# Shaping a minibinder for an RNA pseudouridylate synthase

The target is an RNA pseudouridylate synthase from Eubacteriales, or possibly one domain of it.

Target sequence: MLKIIYEDQAIIVCHKMPGIPVQTAKTGQPDMVSMLRNYFADKKESSDVFIIRRLDQPVEGIMVFAKDQQTAAILSRQVQEKTVEKEYLALAEGIFPEPSGILEDFLLRDGKTNTSQVVPKGTKGAKSAKLFYEVKKTISETDLSDGPVSLVSIRLDTGRHHQIRVQMAHAGHPLLGDKKYNKNCPPGYLPIGLCSVRTSFHHPTTGESVEFTVQPTGKLFASLI

The binder is a helical miniprotein of 63 residues.

Starting sequence: SIDLKNVDDEVLEKAFRISVNYPELFDDFAKVLKEYAKKDPKKAKELYEFAKLFKEVLEDSGV

Predicted complex (target, then binder):
């Protein structure tokens, strides 16, 4: 199901559901780009779909798409120049020793396993990764984890592959429902406890600051907050 | 597959639409741009710079 938050001539802003890939090469698998193209075709609208940023398939939240090449260029430059603000909510295992902090690591992507890992500075192919976190709430006991769970707000300085997931796990606070980076994740399907909840940028046509927000709808968030 | 012998505006536009959201297709699109540059080197350069920017932004996006 396509959940549209906002649309104008230049952009379309959606709430991506967990489990929907943004774009896939797999025949017959629905993705956000295909759903938007069908939406425009059903309206008899000749708009294009340009991906400005990606969310991992299990991650829900705000997605911004450009409807034409000029808009895509403008928004992509904002991403490159780090003038797009991005905030996430995460459900992480454990109690953080500080109520807020910074995680700085070097990440190396492994294309064979489609994973990333924290590596020493200077490792060939590694890229710096930085995020800011703030603990919003800690839940001492829950049936959804063997120990305490923290609700954490995260702002990204960088946007590396699986960045939040791998950095949080490396710090000892893996995310609930994370099949790749949480060794305590039970078998079966649970959506990952990670949501892109706020983004802001300068509108590509008017130049004015715009902001979009959503609330998480995933089962883990509904059970705990 | 795109025929690289004679890249006109229509072939260029088709190749661009096929490749734009797929960073892994950038090198193939760059081959099309190299051939198209024989016809219009300014347009080929502009599209190359856009495609490179877009590829770099998409490759490093994600959480």
């Amino acid at each position: 199901m396509l959940k549209i938050i906002y649309e104008d001539q230049a952009i379309i802003v959606c709430h991506k559901m967990p489990g929907i890939p943004v774009q896939t090469a797999k025949t017959g698998q629905p993705d956000m780009v295909s759903m938007l193209r069908n939406y425009f075709a059903d309206k008899k609208e000749s708009s294009d779909v340009f991906i400005i940023r990606r969310l991992d398939q299990p991650v829900e939240g705000i997605m911004v798409f450009a409807k034409d090449q000029q808009t895509a260029a403008i928004l992509s430059r904002q991403v490159q120049e780090k003038t797009v603000e991005k905030e996430y909510l995460a459900l992480a295992e454990g109690i953080f020793p500080e109520p807020s902090g910074i995680l700085e690591d070097f990440l190396l992507r492994d294309g064979k396993t489609n994973t990333s890992q924290v590596v020493p500075k200077g490792t060939k192919g590694a890229k710096s990764a930085k995020l800011f976190y703030e603990v919003k709430k800690t839940i001492s006991e829950t049936d959804l984890s063997d120990g305490p769970v923290s609700l954490v707000s995260i702002r990204l300085d960088t946007g590396r592959h699986h960045q939040i997931r791998v950095q949080m796990a490396h710090a000892g606070h893996p995310l609930l429902g994370d099949k790749k980076y949480n060794k305590n994740c039970p078998p079966g399907y649970l959506p990952i406890g990670l949501c892109s909840v706020r983004t802001s940028f300068h509108h590509p046509t008017t130049g004015e600051s715009v902001e979009f927000t959503v609330q998480p709808t995933g089962k883990l968030f509904a059970s705990l907050i | 597959s795109i025929d690289l012998k004679n890249v006109d505006d229509e072939v260029l536009e088709k190749a661009f639409r096929i490749s734009v959201n797929y960073p892994e297709l950038f090198d193939d699109f760059a081959k099309v741009l190299k051939e198209y540059a024989k016809k219009d080197p300014k347009k080929a350069k502009e599209l190359y710079e856009f495609a490179k920017l877009f590829k770099e932004v998409l490759e490093d996006s994600g959480v």

The site on the target includes a loop running from Asp48 to Asp56, a helical stretch from Gln69 to Gln80, and a loop around Arg160. Both chains start with a phenylalanine at position 50, so watch which chain is meant.

Every structure and binding effect here is computed, and however plausible, none has been measured. Each variant is compared with the parent sequence, the best design up to that point.

## 1. L58G

What happens when Leu58, in the binder's third helix, becomes glycine?

Prediction: Binding is reduced, and the parent sequence stays. Leu58 rests against target Ile51, whereas the glycine variant cannot be placed reliably on the target. Glycine removes the hydrophobic side chain and tends to loosen helices, and either effect could be responsible.

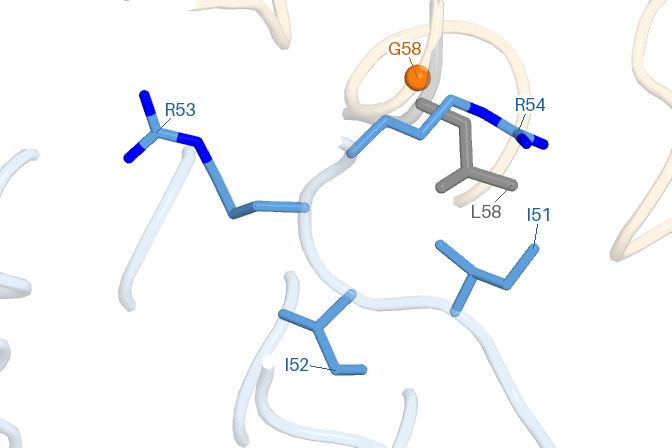
L58G beside target Ile51 and Arg54, with the old side chain gray, the new one orange and target residues blue. The close-ups each come from a single predicted structure, whose polar contacts are dashed; the text goes by what most predictions agree on, which may be fewer bonds.

## 2. Y22R

How does arginine compare with tyrosine in the loop after the binder's first helix?

Prediction: Y22R improves binding and becomes part of the parent sequence. Tyr22 lies against target Gln23, which Arg22 only grazes, and binder Asn21 loses its backbone hydrogen bond to that glutamine. These contacts do not explain the gain.

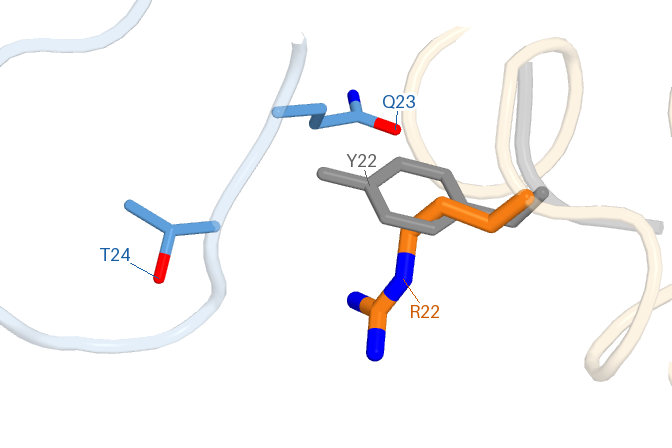
Y22R near target Gln23 and Thr24.

## 3. F16S, N21D and P23I

What if the first helix takes F16S while the following loop takes N21D and P23I?

Prediction: Binding is greatly reduced, so the variant is dropped. In the parent sequence, Phe16 packs against target Phe50, Asn21 hydrogen-bonds to the backbone of target Val49 and Ile51, and Pro23 brushes target Arg54. The variant has no dependable bound arrangement. Serine lacks the ring and aspartate lacks asparagine's hydrogen-bond donor, but the blame cannot be apportioned.

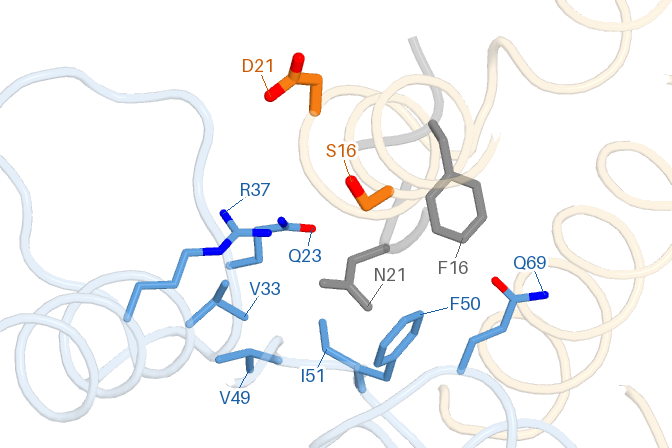
N21D and F16S near target Val49, Phe50 and Ile51, with the variant laid onto the earlier design's pose.

## 4. I18L

Does it matter whether position 18, in the first helix, is isoleucine or leucine?

Prediction: Binding is essentially unchanged, and Ile18 stays. Neither residue makes lasting contact with the target, and both are hydrophobic and similar in size.

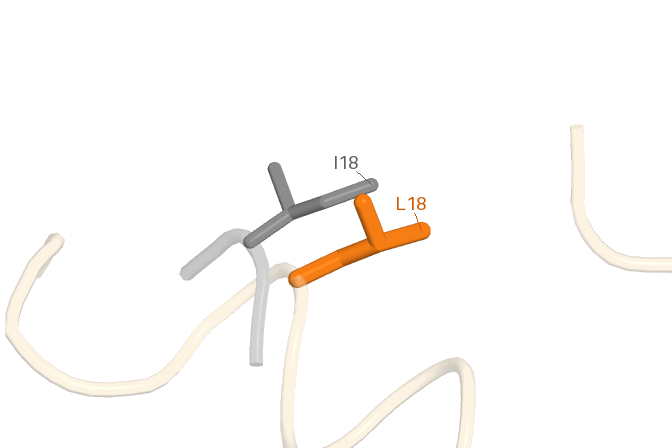
I18L, with no target residue close enough to draw.

## 5. K34A

What follows from trimming Lys34, in the second helix, to alanine?

Prediction: K34A leaves binding about the same and is not adopted. Neither side chain steadily touches the target. Elsewhere, binder Leu58 gains a backbone hydrogen bond to target Arg54, with no evident benefit.

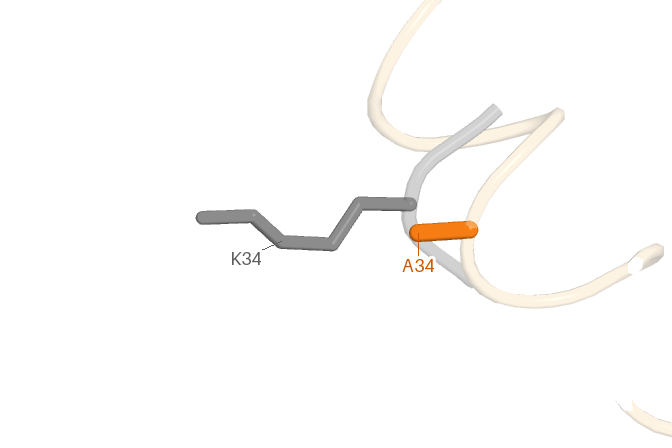
K34A, with no target residue within drawing range.

## 6. R17H, F50S and L53S

How does the binder respond to R17H in the first helix, with F50S and L53S in the third?

Prediction: The combination severely impairs binding and is set aside. Binder Arg17 normally forms a salt bridge with target Asp48. Binder Phe50 covers target Phe50, Gln69, Ala72 and Ala73, while Leu53 meets target Ser76, Arg77 and Gln80. With all three replaced, no trustworthy complex emerges, and their separate effects are hidden.

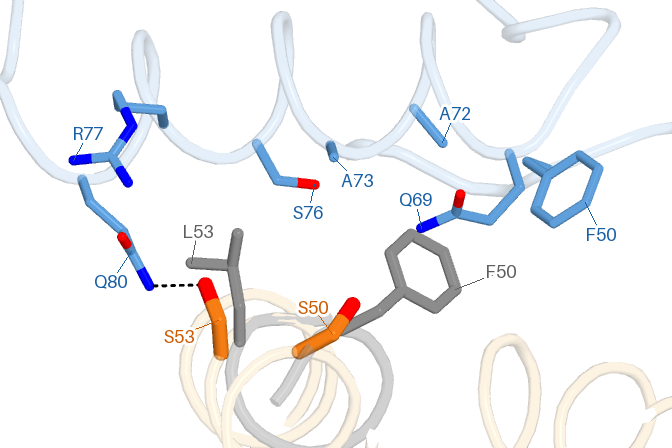
L53S and F50S opposite target Phe50 and the helix from Gln69 to Gln80.

## 7. F16S, L53V and V57A

Suppose three side chains shrink, through F16S in the first helix and L53V and V57A in the third. What then?

Prediction: Binding is reduced, and the parent sequence stands. Ser16 loses the contact with target Phe50. Val53 only skims target Ser76, Arg77 and Gln80, where leucine packs, although Ala57 still reaches target Ser76 and Val79. Thinner hydrophobic packing is a likely cause, but no single substitution is isolated.

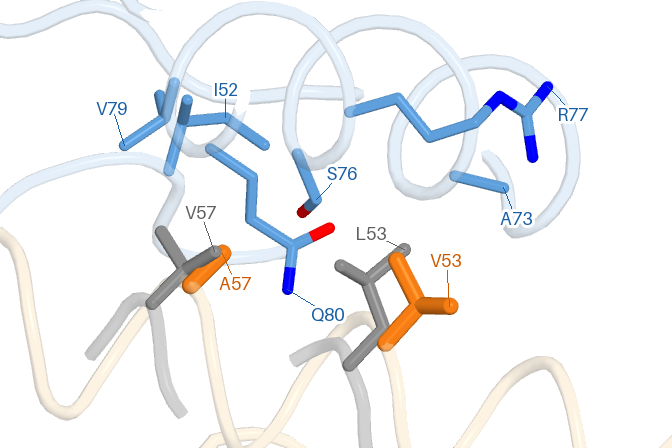
L53V and V57A facing target Ser76, Arg77, Val79 and Gln80.

## 8. F50S

What does F50S, in the third helix, do by itself?

Prediction: Binding is improved, and Ser50 enters the parent sequence. The serine gives up the ring's contacts with target Phe50, Ala72 and Ala73 but hydrogen-bonds to target Gln69. Binder Phe54, one turn along, leaves target Ile51 and gains packing against Gln69, Ala72 and Ala73. One ring thus seems able to cover this patch. F50S alone also cannot account for the loss in variant 6.

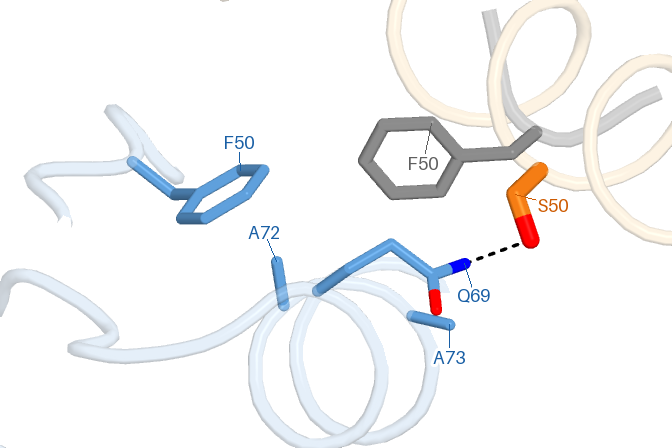
F50S beside target Phe50, Gln69, Ala72 and Ala73.

## 9. R17Q, L53I and S61A

What comes of combining R17Q in the first helix, L53I in the third and S61A in the binder's tail?

Prediction: Binding is sharply reduced, and none of these is kept. Neutral Gln17 cannot maintain the salt bridge to target Asp48. Ile53 retains target Ser76 and Gln80 but loses Ala73 and Arg77, while Ala61 packs against target Arg54, which serine only brushes.

In the tail, Asp60 gains a salt bridge to target Arg160, but backbone hydrogen bonds to target His161 and Asp56 disappear. Any of these losses could contribute.

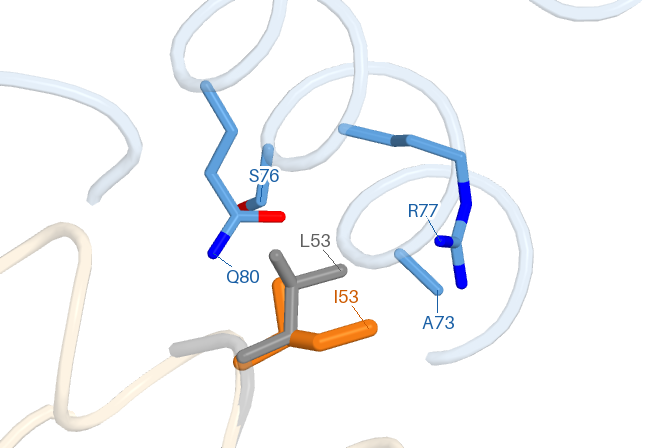
L53I beside target Ala73, Ser76, Arg77 and Gln80.

## 10. L58E

How does a negative charge fare at position 58, at the end of the third helix?

Prediction: L58E strongly impairs binding, so leucine stays. Glu58 forms a salt bridge with target Arg54 but gives up leucine's packing on target Ile51 and its backbone hydrogen bond to Arg54. The tail shifts as in variant 9. Taken with L58G, this suggests that hydrophobic cover for Ile51 is worth more here than a charge pair.

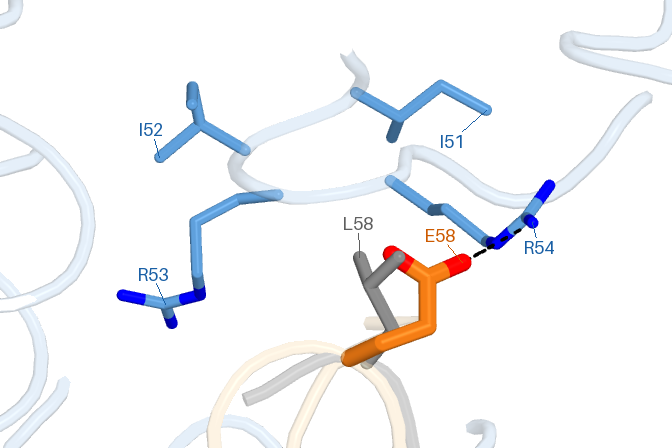
L58E near target Ile51 and Arg54.

## 11. F54R

What if Phe54, in the third helix, becomes arginine?

Prediction: Binding is about unchanged, and the substitution is not taken up. Binder Arg54 keeps the ring's contacts with target Phe50 and Ala72, loses Gln69, Ala73 and Ser76, and hydrogen-bonds to the backbone of target Ile51. Binder Glu56 also loses its hydrogen bond to target Gln80. Arginine's long stem and polar tip apparently offset what is lost.

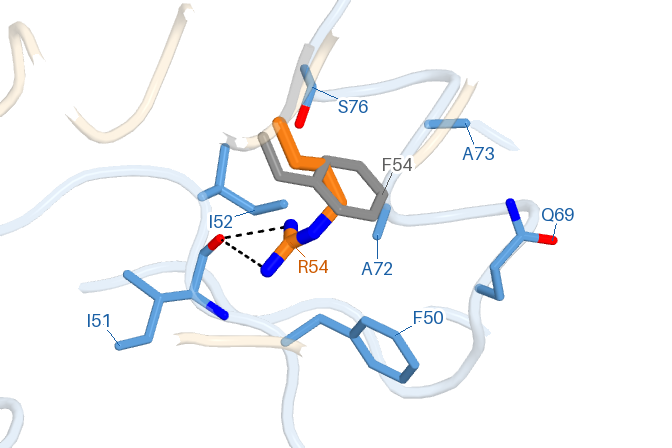
F54R among target Phe50, Ile51, Ala72 and Ser76.

## 12. L58I, E59Q and D60Q

What is the effect of L58I, E59Q and D60Q, where the third helix runs into the tail?

Prediction: Binding holds roughly steady, and the parent sequence is retained. Ile58 still packs on target Ile51 and also on Arg54, while position 59 has no lasting target contact either way. Gln60 loses aspartate's salt bridge to target Lys127 and its backbone hydrogen bond with His161, but binder Ser61 gains a hydrogen bond to the backbone of target Arg54. The tail appears to have alternative ways of settling.

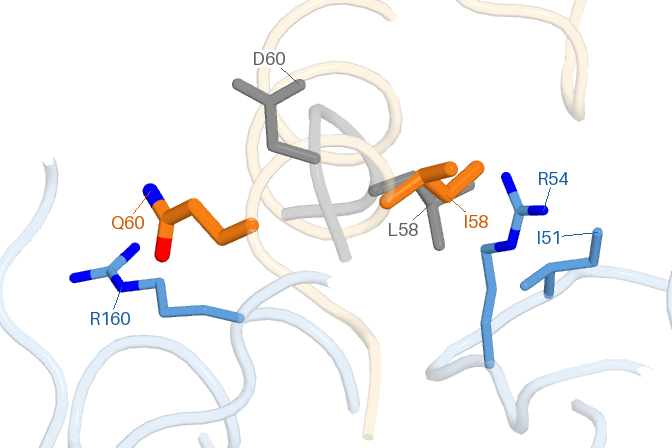
D60Q and L58I near target Ile51, Arg54 and Arg160, with the old binder laid onto the new pose.

## 13. I18L

Does I18L behave differently now that the binder carries Ser50?

Prediction: Again binding is effectively unchanged, and isoleucine remains. Position 18 still makes no steady contact with the target.

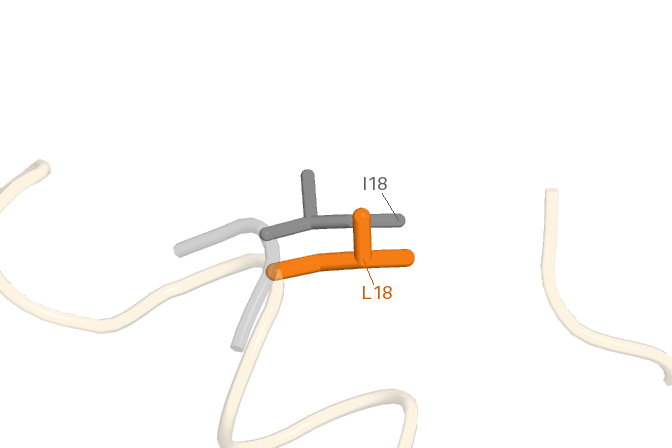
I18L, with no target residue near enough to show.

## 14. I2L

What about the same exchange at position 2, in the binder's opening loop?

Prediction: I2L makes no appreciable difference to binding and is left behind. Neither residue engages the target, so there is little for this conservative change to disturb.

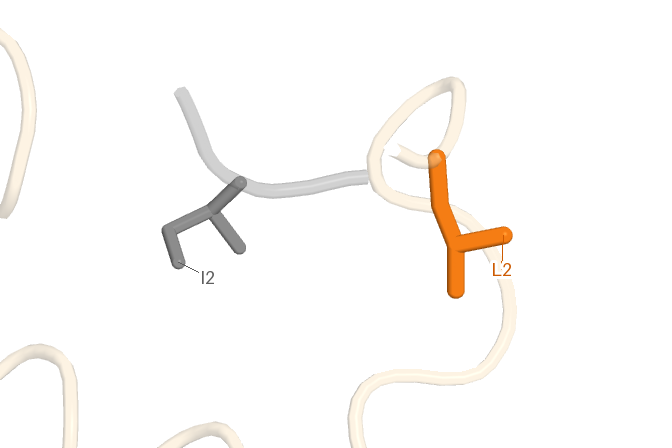
I2L, with the old binder laid onto the new pose and no target residue close enough to draw.

## 15. N21M

How does methionine do in place of the binder's loop residue Asn21?

Prediction: Binding is reduced, so asparagine stays. Met21 packs against target Val33, Val49, Phe50 and Ile51, but its side chain cannot reproduce the hydrogen bonds to the Val49 and Ile51 backbone. Binder Phe16 and Phe54 also lose contact with target Phe50. The asparagine amide probably helps position the binder in a way that added hydrophobic bulk does not.

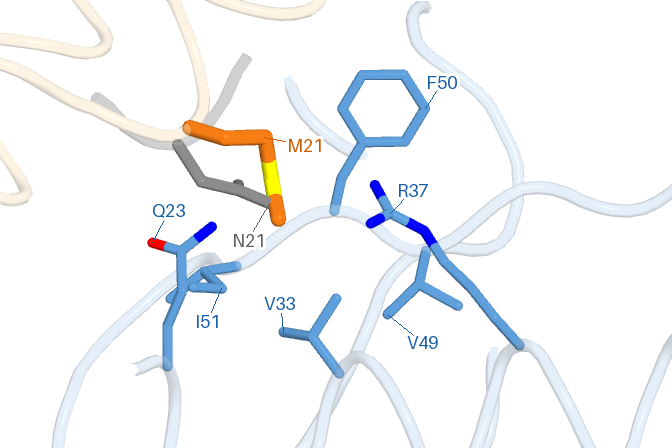
N21M among target Val33, Val49, Phe50 and Ile51.

## 16. L47I, L53F and F54A

What happens when the third helix takes L47I, L53F and F54A together?

Prediction: Binding is heavily impaired, and the variant is discarded. In the parent sequence, Leu47 grazes target Gln69, Leu53 fits against the target helix, and Phe54 spans that helix and target Phe50. The variant finds no convincing position. Having small residues at both 50 and 54 may leave the patch uncovered, or Phe53 may crowd it, and these possibilities are not separated.

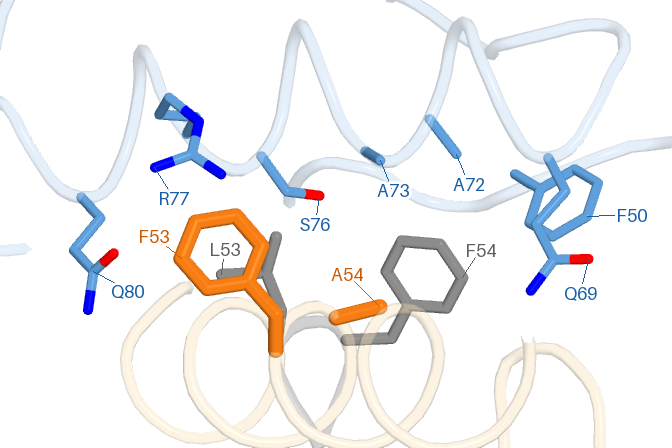
L53F and F54A opposite target Phe50, Ala72, Ser76 and Gln80.

## 17. I18L, S50F and F54R

How does I18L in the first helix work with S50F and F54R in the third?

Prediction: Binding is improved, and all three are carried forward. Binder Phe50 trades serine's hydrogen bond to target Gln69 for packing across target Phe50, Gln69, Ala72 and Ala73. Binder Arg54 cedes the patch that Phe54 covered, keeps contact with target Phe50, and hydrogen-bonds to target Ser76 and the Ile51 backbone. Leu18 stays clear of the target, and binder Val63 loses its backbone hydrogen bond to target Asp56.

I18L and F54R each change little alone, and Ser50 is favored over phenylalanine beside Phe54. The gain therefore plausibly comes from pairing one ring with one polar partner.

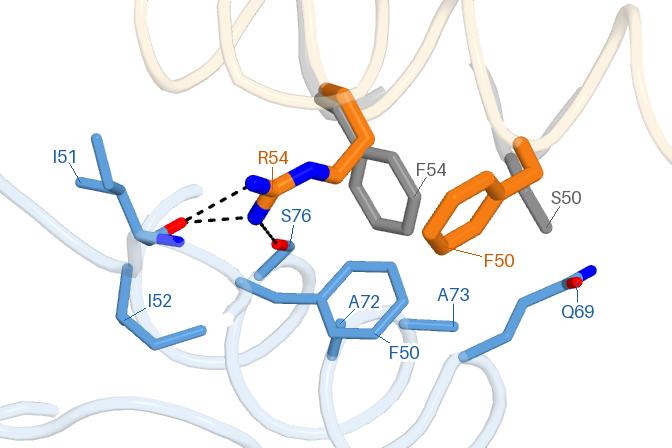
F54R and S50F beside target Phe50, Ile51, Gln69, Ala72 and Ser76.

## What the predictions favor

Variant 17 is the best design overall. It differs from the start by I18L, Y22R and F54R, and has greatly improved predicted binding and a confidently modelled interface.

Final sequence: SIDLKNVDDEVLEKAFRLSVNRPELFDDFAKVLKEYAKKDPKKAKELYEFAKLRKEVLEDSGV

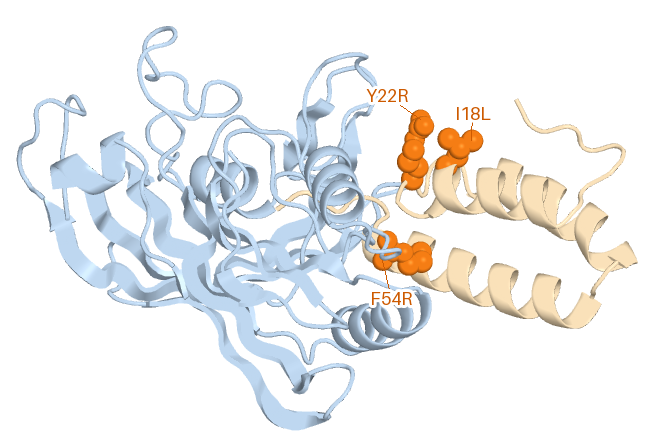
The final complex, with the target pale blue, the binder pale orange and side chains that differ from the start as orange spheres.

The predictions favor hydrophobic cover for target Phe50 and the helix beside it. Binder Phe16 and Val20 meet that ring, while Leu53 and Val57 follow the helix. Positions 50 and 54 are best chosen together, with phenylalanine at 50 and arginine at 54 the strongest predicted pairing. Position 58 favors leucine, or perhaps isoleucine, against target Ile51.

The favored polar contacts include binder Asn21 bonding to the backbone of target Val49 and Ile51, and probably binder Arg17 pairing with target Asp48. Arginine is preferred to tyrosine at 22 for reasons the contacts leave open. Binder Asp60 pairs with target Arg109 and Lys127 but appears replaceable, and positions 2, 18 and 34 tolerate the changes tried.

The predictions argue against glycine or glutamate at 58 and methionine at 21. Every variant that replaces Phe16, Arg17 or Leu53 also has reduced predicted binding, although each carries other substitutions too. Above all, avoid shrinking several packing residues at once or surrendering a well-fitted contact merely to add a charge pair.